Side-chain replacements in a nanobody against a TUDOR domain protein

The target is Hypervirulence associated protein TUDOR domain-containing protein, or possibly one domain of it: MSEEFKQGDKVEWKTSQGKTTGEVEKKLTSPTEIKGHHVAASKDHPEYLVKSEKTGKEAAHKPDALDKVEE

The starting binder is a nanobody of 123 residues: QVQLVETGGGLVQPGGSLRLSCTASGFDFSYYSMNWVRQAPGKGLEWLSRIHGTDGTTKYADSVKGRFTISRDNAKNTLYLQMNSLQPDDTAVYFCARNGLLATTNVKKLASWGQGTQVTVSS

This is the structural model for those sequences.
Amino acid sequence: MSEEFKQGDKVEWKTSQGKTTGEVEKKLTSPTEIKGHHVAASKDHPEYLVKSEKTGKEAAHKPDALDKVEE
Amino acid sequence: QVQLVETGGGLVQPGGSLRLSCTASGFDFSYYSMNWVRQAPGKGLEWLSRIHGTDGTTKYADSVKGRFTISRDNAKNTLYLQMNSLQPDDTAVYFCARNGLLATTNVKKLASWGQGTQVTVSS
């Protein structure tokens, strides 16, 4: 089994306002735009679209910026 | 091929310090979280610390918090563990290990491992 995040995983990450939690929406494997921001994802270096539990806002993050909550 | 090589182990007196290094090759070091894990004689694996590649965020096991400091130099592809206030119970083989995409502290989920370096704390 590969060690990667899956859709629906509960995760936490740091923001300028402190630590926040949310869910993984999808894996990004190619360059894309998220809310007007360029995301330089690739198959070799994927990023993950996450949705904040508190605000509902979406953002892309590199995998090691995310911690799976159930650890 | 991912390779991790630990160095810097040795014999030290109680209360002493050592700095371990782990040199990485075969992957984009800065993209992955890195860990230190140890195995004392006759014991299981004990996760000690993790450092993120993206932002340098660190996490420590309670047993070493305040005494050990994890760090990395991404330009040199090298992971470090500064160990202070060493005691006989710190005697173990120390491993560096890389996460996969998931930045977990579960040692059974770590993707790649070095061969380990022996640290012996003895009076």

The site combines a short helix of the target (Pro63, Asp64 and Ala65), its neighbors Lys62, Asp67 and Lys68, a loop from Asp44 to Pro46, the N-terminal stretch from Met1 to Phe5, and Lys14 on a strand. Among the nanobody's binding loops, CDR1 lies against His45 and Pro63, CDR2 gathers around Asp64, and CDR3 reaches from the prolines to the N-terminus. Residues are numbered sequentially along each chain, without an antibody scheme.

All complexes here are computer models, and every binding outcome is a prediction drawn from them. Each step is built on and compared with the reference, the best design so far.

The first step is Thr54Ser + Lys109His. The binder's Thr54, in CDR2, hydrogen-bonds to target Asp64 through both backbone and side chain, while Lys109, in CDR3, forms a salt bridge with target Glu3. The pair outperforms the start in silico and becomes the reference. Ser54 keeps the bonds to Asp64 and also touches target Lys62, and His109 trades Glu3 for Met1. Elsewhere, binder Ser33 and Ala103 engage Asp64, while the salt bridge from binder Arg50 to target Asp67 disappears, along with some CDR3 contacts to Glu3 and Glu4. A closer fit around Asp64 may outweigh those losses, though neither replacement can be credited alone.

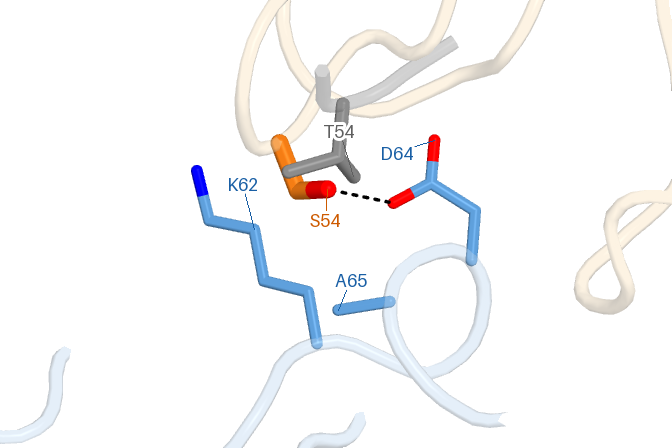
Thr54Ser, with the old side chain in gray, the new one in orange, and target Lys62, Asp64 and Ala65 in blue. Here and below, any dashes link polar atoms that lie close in one sampled model; only those that persist from model to model count as bonds in the text.

Next comes Tyr31Ala in CDR1. The tyrosine rests against target His45, Lys62 and Pro63 and hydrogen-bonds to the backbone of Pro46. Predicted affinity falls sharply, and the model cannot place the binder reliably. A methyl group probably leaves a gap where the ring spans the target's loop and helix.

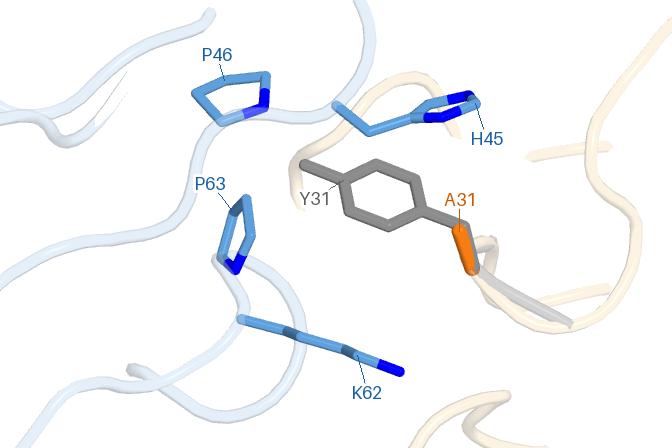
Tyr31Ala laid onto the earlier design's pose, beside target His45, Pro46, Lys62 and Pro63.

Tyr32Met changes the adjacent binder residue, whose ring touches target His45. Predicted binding is much weaker, and no dependable complex emerges. So modest a contact hardly explains the drop, but the ring may also support the shape of CDR1.

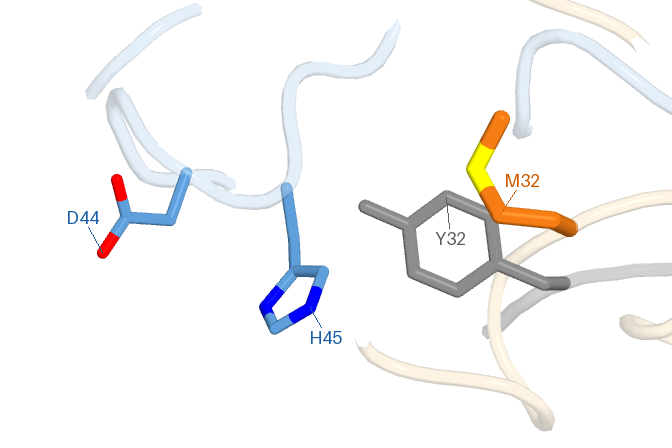
Tyr32Met near target Asp44 and His45.

Ser54Glu puts an acid in place of the binder hydroxyl that bonds to target Asp64, next to Lys62. This variant underperforms in silico. Glu54 forms a salt bridge with Lys62, and the bridge from binder Arg50 to Asp67 returns, but position 54 loses its bonds to Asp64, as does the backbone of binder Ser33. A small hydrogen-bond donor seems to suit this spot better than a second carboxylate.

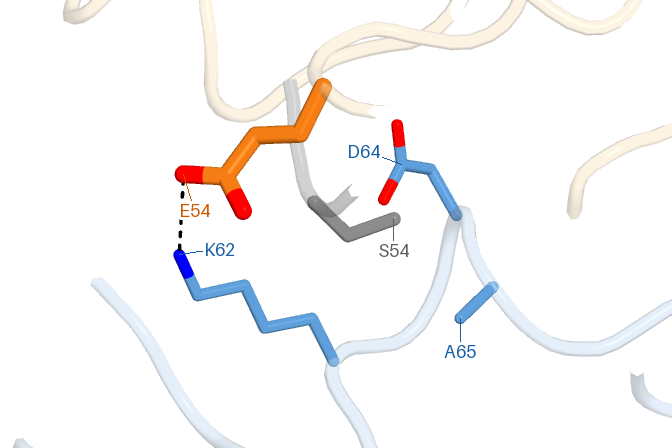
Ser54Glu with target Lys62, Asp64 and Ala65.

Also in CDR2, His52Lys replaces a histidine that leans on target Asp64 and hydrogen-bonds to its backbone. Predicted affinity rises greatly, and Lys52 joins Ser54 and His109 in the reference. The lysine preserves those contacts and adds a salt bridge to target Asp67. Its long, flexible chain likely brings a positive charge to that acid without disturbing the helix contacts, whereas histidine is shorter and mostly neutral.

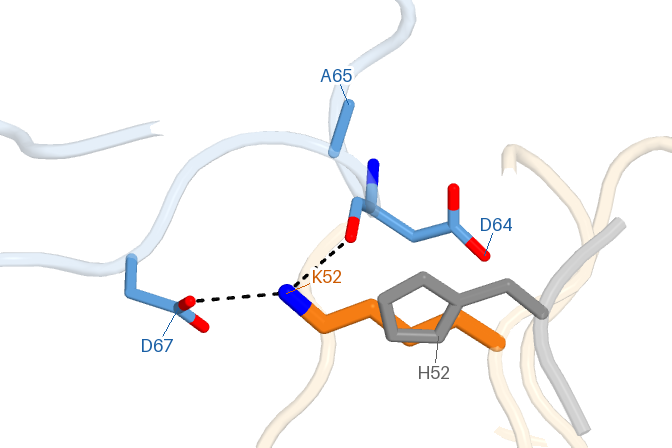
His52Lys alongside target Asp64, Ala65 and Asp67.

In CDR3, Leu101Glu swaps out a leucine that lies on target Pro46 and Pro63. The result is weaker predicted binding. Glu101 still touches the prolines and gains a hydrogen bond to target Tyr48, but it sits close to target Glu4. Repulsion between the acids, and the cost of holding a charge against nonpolar rings, probably exceed the value of that bond.

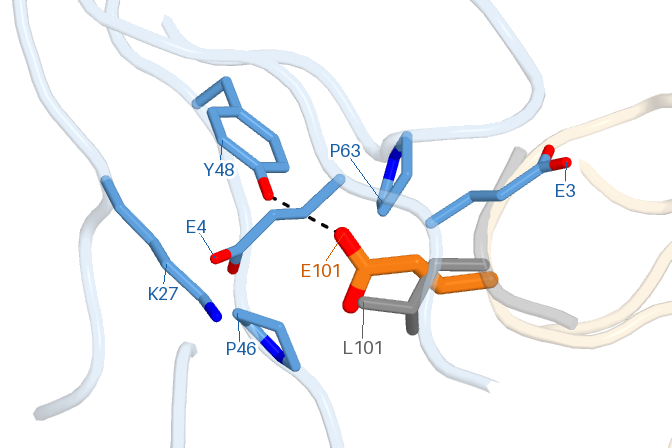
Leu101Glu among target Glu3, Glu4, Lys27, Pro46, Tyr48 and Pro63.

Tyr31Phe + Leu101Val alters two binder residues that share target Pro63. Tyr31 also meets His45 and bonds to the Pro46 backbone, while Leu101 touches Pro46. Predicted affinity falls. Phe31 contacts His45 and both prolines but has no hydroxyl for the hydrogen bond. The shorter Val101 loses Pro46, though it gains a backbone bond to target Asp64. Either loss could be responsible.

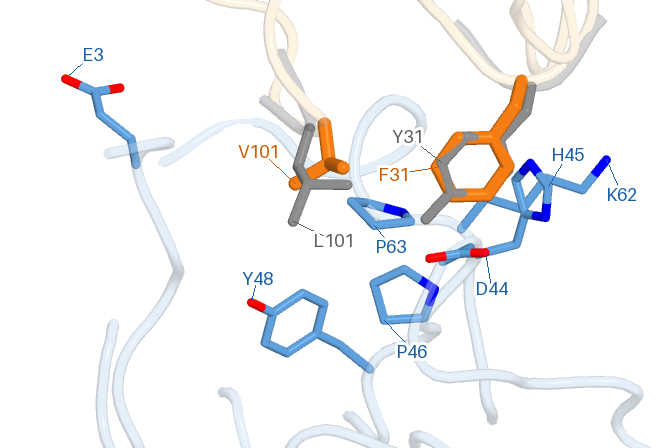
Tyr31Phe + Leu101Val, with target residues including His45, Pro46 and Pro63.

Asp28Lys + Tyr31His reverses the charge of a CDR1 residue touching target His45 and shrinks the ring that links His45, Pro46 and Pro63. The combination underperforms by a wide margin in silico, leaving the binder's position uncertain. Losing the tyrosine is a plausible cause, given the alanine result, but Lys28 may contribute.

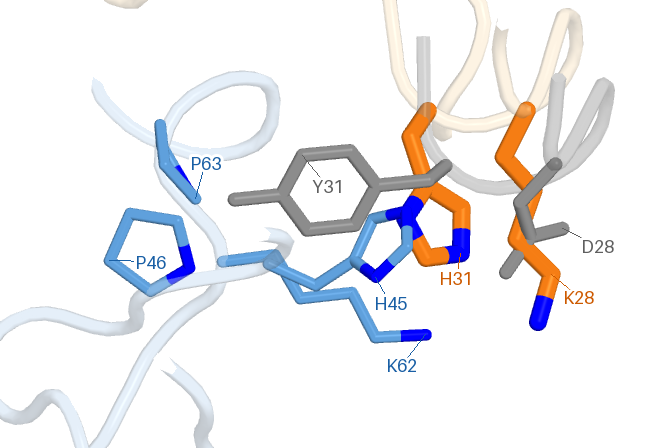
Asp28Lys + Tyr31His near target His45, Pro46, Lys62 and Pro63.

Asp28Lys + Lys52His pairs the same charge reversal beside target His45 with replacement of the lysine that contacts target Asp64 and Asp67. Predicted binding is weaker than for the reference. Lys28 still touches His45 and His52 holds on to Asp64, but the Asp67 salt bridge is gone. That loss is the likely cause, in line with the earlier single replacement at 52, while the effect of Lys28 remains unresolved.

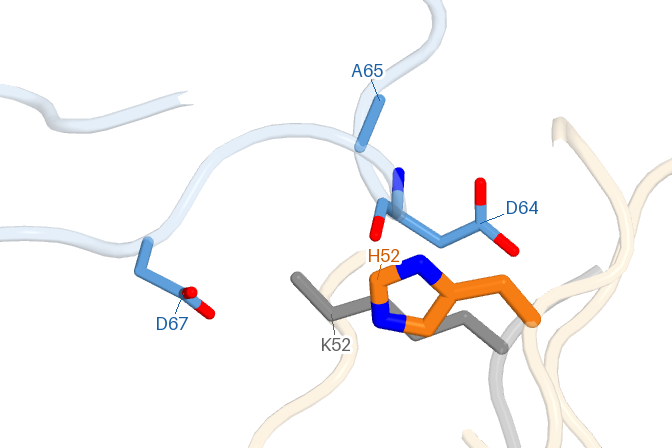
Lys52His beside target Asp64, Ala65 and Asp67.

The following step is Tyr32His + Gly53Leu. In the current reference, binder Tyr32 only grazes target Asp44, His45 and Asp64, and binder Gly53 bonds to Asp64 through its backbone. Predicted affinity falls steeply, with no trustworthy arrangement of the chains. Leucine may crowd a turn that needs glycine, or the loss of Tyr32 may again unsettle CDR1.

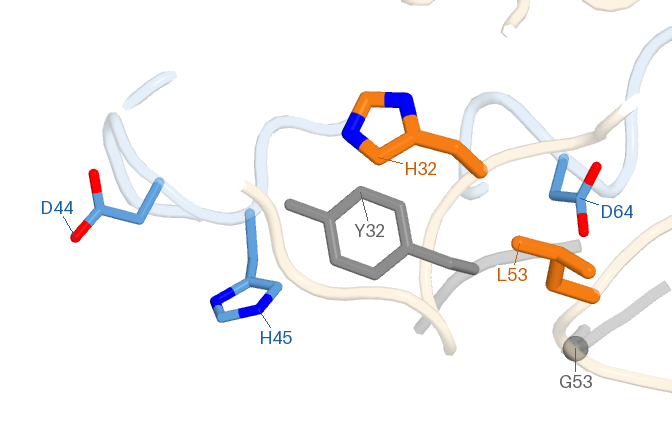
Tyr32His + Gly53Leu with target Asp44, His45 and Asp64.

Asp28Glu + Tyr31Met lengthens the binder acid beside target His45 and puts a flexible chain where the tyrosine meets His45, Pro46 and Pro63. In silico, it underperforms heavily. Glu28 gains a hydrogen bond to His45, and Met31 touches His45 and both prolines, but the bond to the Pro46 backbone is lost and binder Ala103 leaves Asp64. The replacements are not separated, yet the result suggests that nonpolar contact alone cannot stand in for tyrosine's rigid ring and hydroxyl.

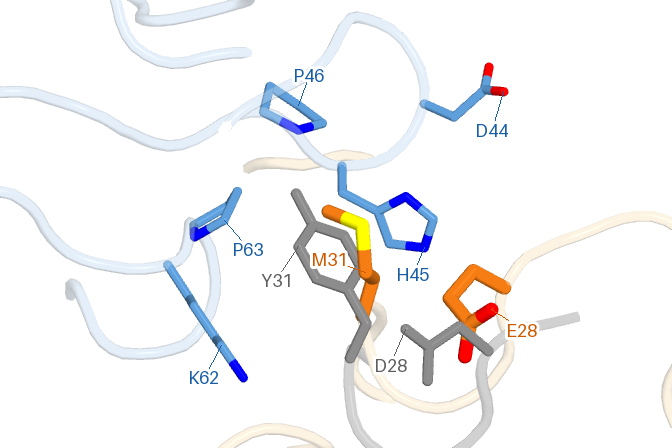
Asp28Glu + Tyr31Met facing target Asp44, His45, Pro46, Lys62 and Pro63.

Leu102Tyr enlarges the CDR3 residue nestled against target Glu3, Glu4 and Phe5. Predicted binding is far weaker. Tyr102 keeps those neighbors, reaches target Pro63 and hydrogen-bonds to Tyr48, so the contacts do not explain the result. The stiff ring might fit only with strain.

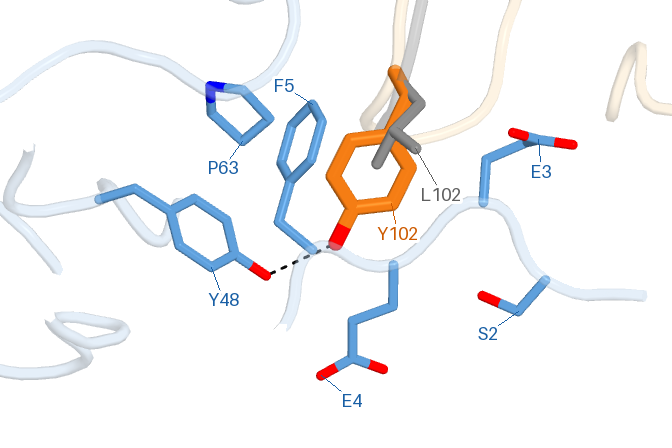
Leu102Tyr among target Ser2, Glu3, Glu4, Phe5, Tyr48 and Pro63.

Tyr31Asp places a short acid where the binder's ring covers target His45 and Pro63 and its hydroxyl bonds to Pro46. A large fall in predicted affinity follows. Asp31 hydrogen-bonds to His45 but reaches neither proline, which suggests that a polar link cannot make up for the uncovered surface.

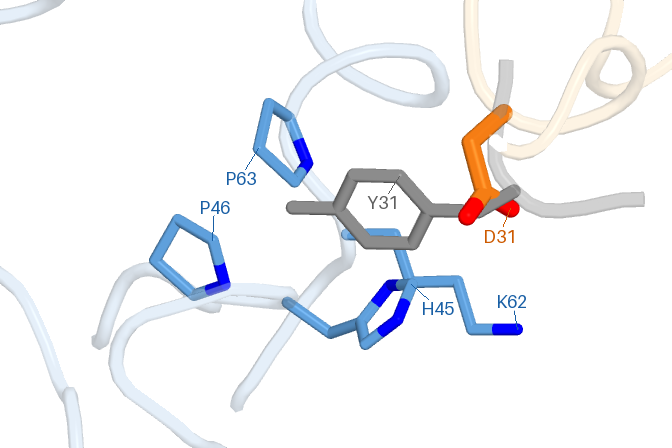
Tyr31Asp with target His45, Pro46, Lys62 and Pro63.

Gly53Glu + Leu102Ala adds a side chain to the glycine that bonds to target Asp64 and trims the leucine lying on Glu3, Glu4 and Phe5. The variant greatly underperforms in silico, and its modeled placement is too uncertain to interpret. An acid near Asp64 could repel or crowd it, and alanine could leave the target's N-terminal stretch unsupported.

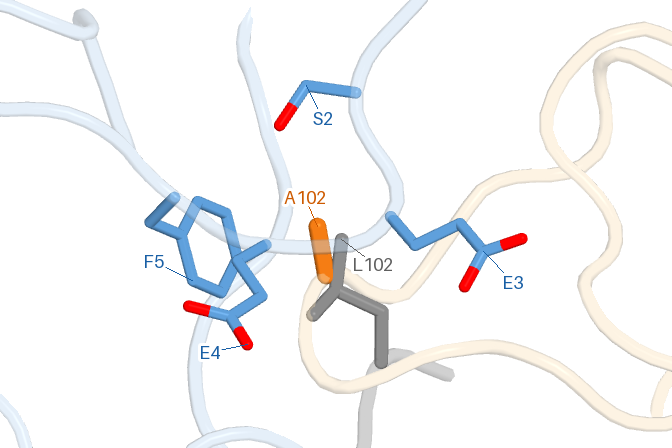
Leu102Ala beside target Ser2, Glu3, Glu4 and Phe5.

Ser33Ala removes the hydroxyl from a CDR1 serine whose side chain and backbone both hydrogen-bond to target Asp64. Predicted binding becomes much weaker. Ala33 makes only faint contact with Asp64, and new contacts at binder positions 28, 31 and 101 do not compensate. A partly buried carboxylate needs hydrogen-bond partners, which likely explains why one oxygen matters so much.

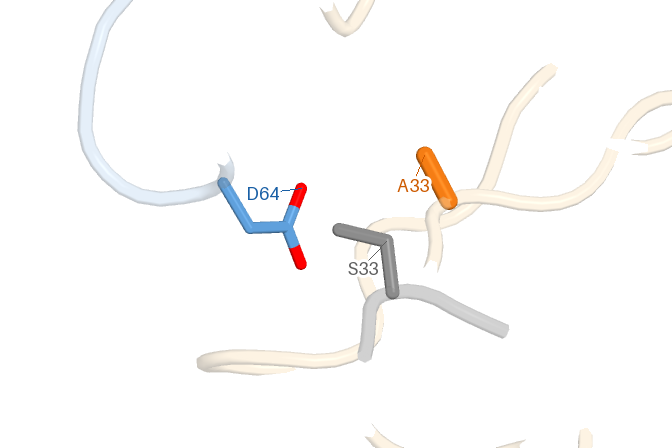
Ser33Ala next to target Asp64.

Leu101Phe + Leu102Arg replaces adjacent CDR3 leucines, the first lying on target Pro46 and Pro63, the second on Glu3, Glu4 and Phe5. Predicted affinity rises, and both replacements enter the reference. Phe101 keeps the prolines, extends to target Asp44, and makes backbone hydrogen bonds to Glu3 and Asp64. Arg102 runs along target Met1, Glu3 and Phe5, bonding to the Ser2 backbone and, through its own backbone, to Glu3. Binder Tyr32 and Thr104 also pick up His45 and Met1, respectively. Aromatic rings often sit well on prolines, and a flexible cation should suit the acidic N-terminal stretch, but each one's share of the gain is unknown.

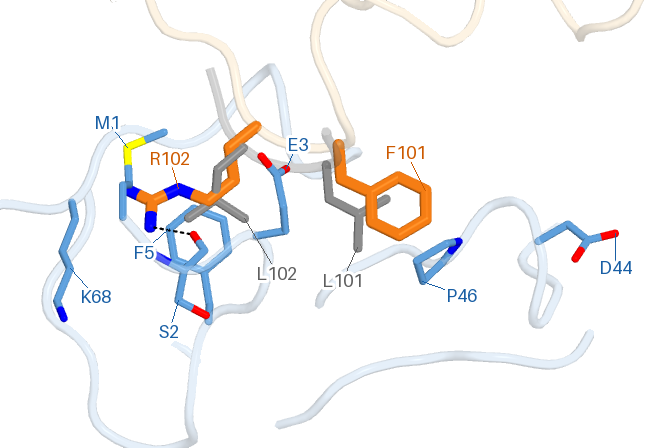
Leu101Phe + Leu102Arg with target Met1, Ser2, Glu3, Phe5, Asp44, Pro46 and Lys68.

The best design overall carries His52Lys + Thr54Ser + Leu101Phe + Leu102Arg + Lys109His. Its interface is modeled with confidence, and its predicted binding is far stronger than that of the start.

Its sequence is: QVQLVETGGGLVQPGGSLRLSCTASGFDFSYYSMNWVRQAPGKGLEWLSRIKGSDGTTKYADSVKGRFTISRDNAKNTLYLQMNSLQPDDTAVYFCARNGFRATTNVKHLASWGQGTQVTVSS

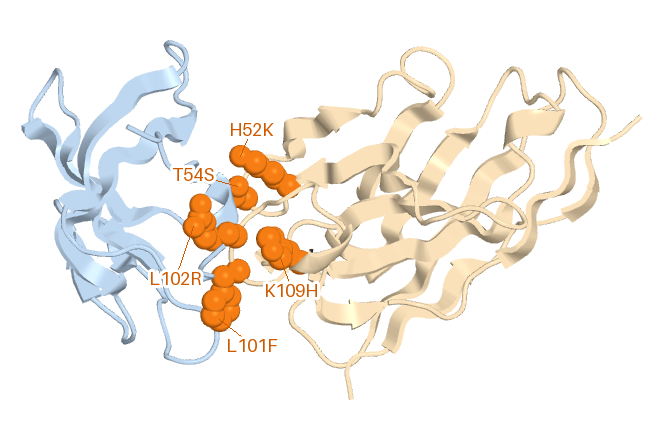
The whole final complex, with the target in pale blue, the binder in pale orange, and side chains that differ from the start as orange spheres.

The predictions favor a binder that surrounds target Asp64 with hydrogen-bond donors from small residues, here Ser33, the Gly53 backbone and Ser54, while Lys52 reaches the acid at target Asp67. In CDR1 they favor tyrosine at 31, where the ring covers target His45 and Pro63 and the hydroxyl bonds to Pro46, and also at 32, despite its light contact. In CDR3 they favor a large nonpolar side chain at 101 over the target's prolines, best seen as phenylalanine paired with Arg102 along the target's N-terminus.

The same predictions argue against acids at binder positions 31, 54 and 101, tyrosine at 102, and removal of the Ser33 hydroxyl or either of those CDR1 rings. Bulk at 53 also looks unfavorable, although it appears only in paired replacements. An added salt bridge or hydrogen bond seems to help most when the network around target Asp64 and the cover over the prolines stay intact.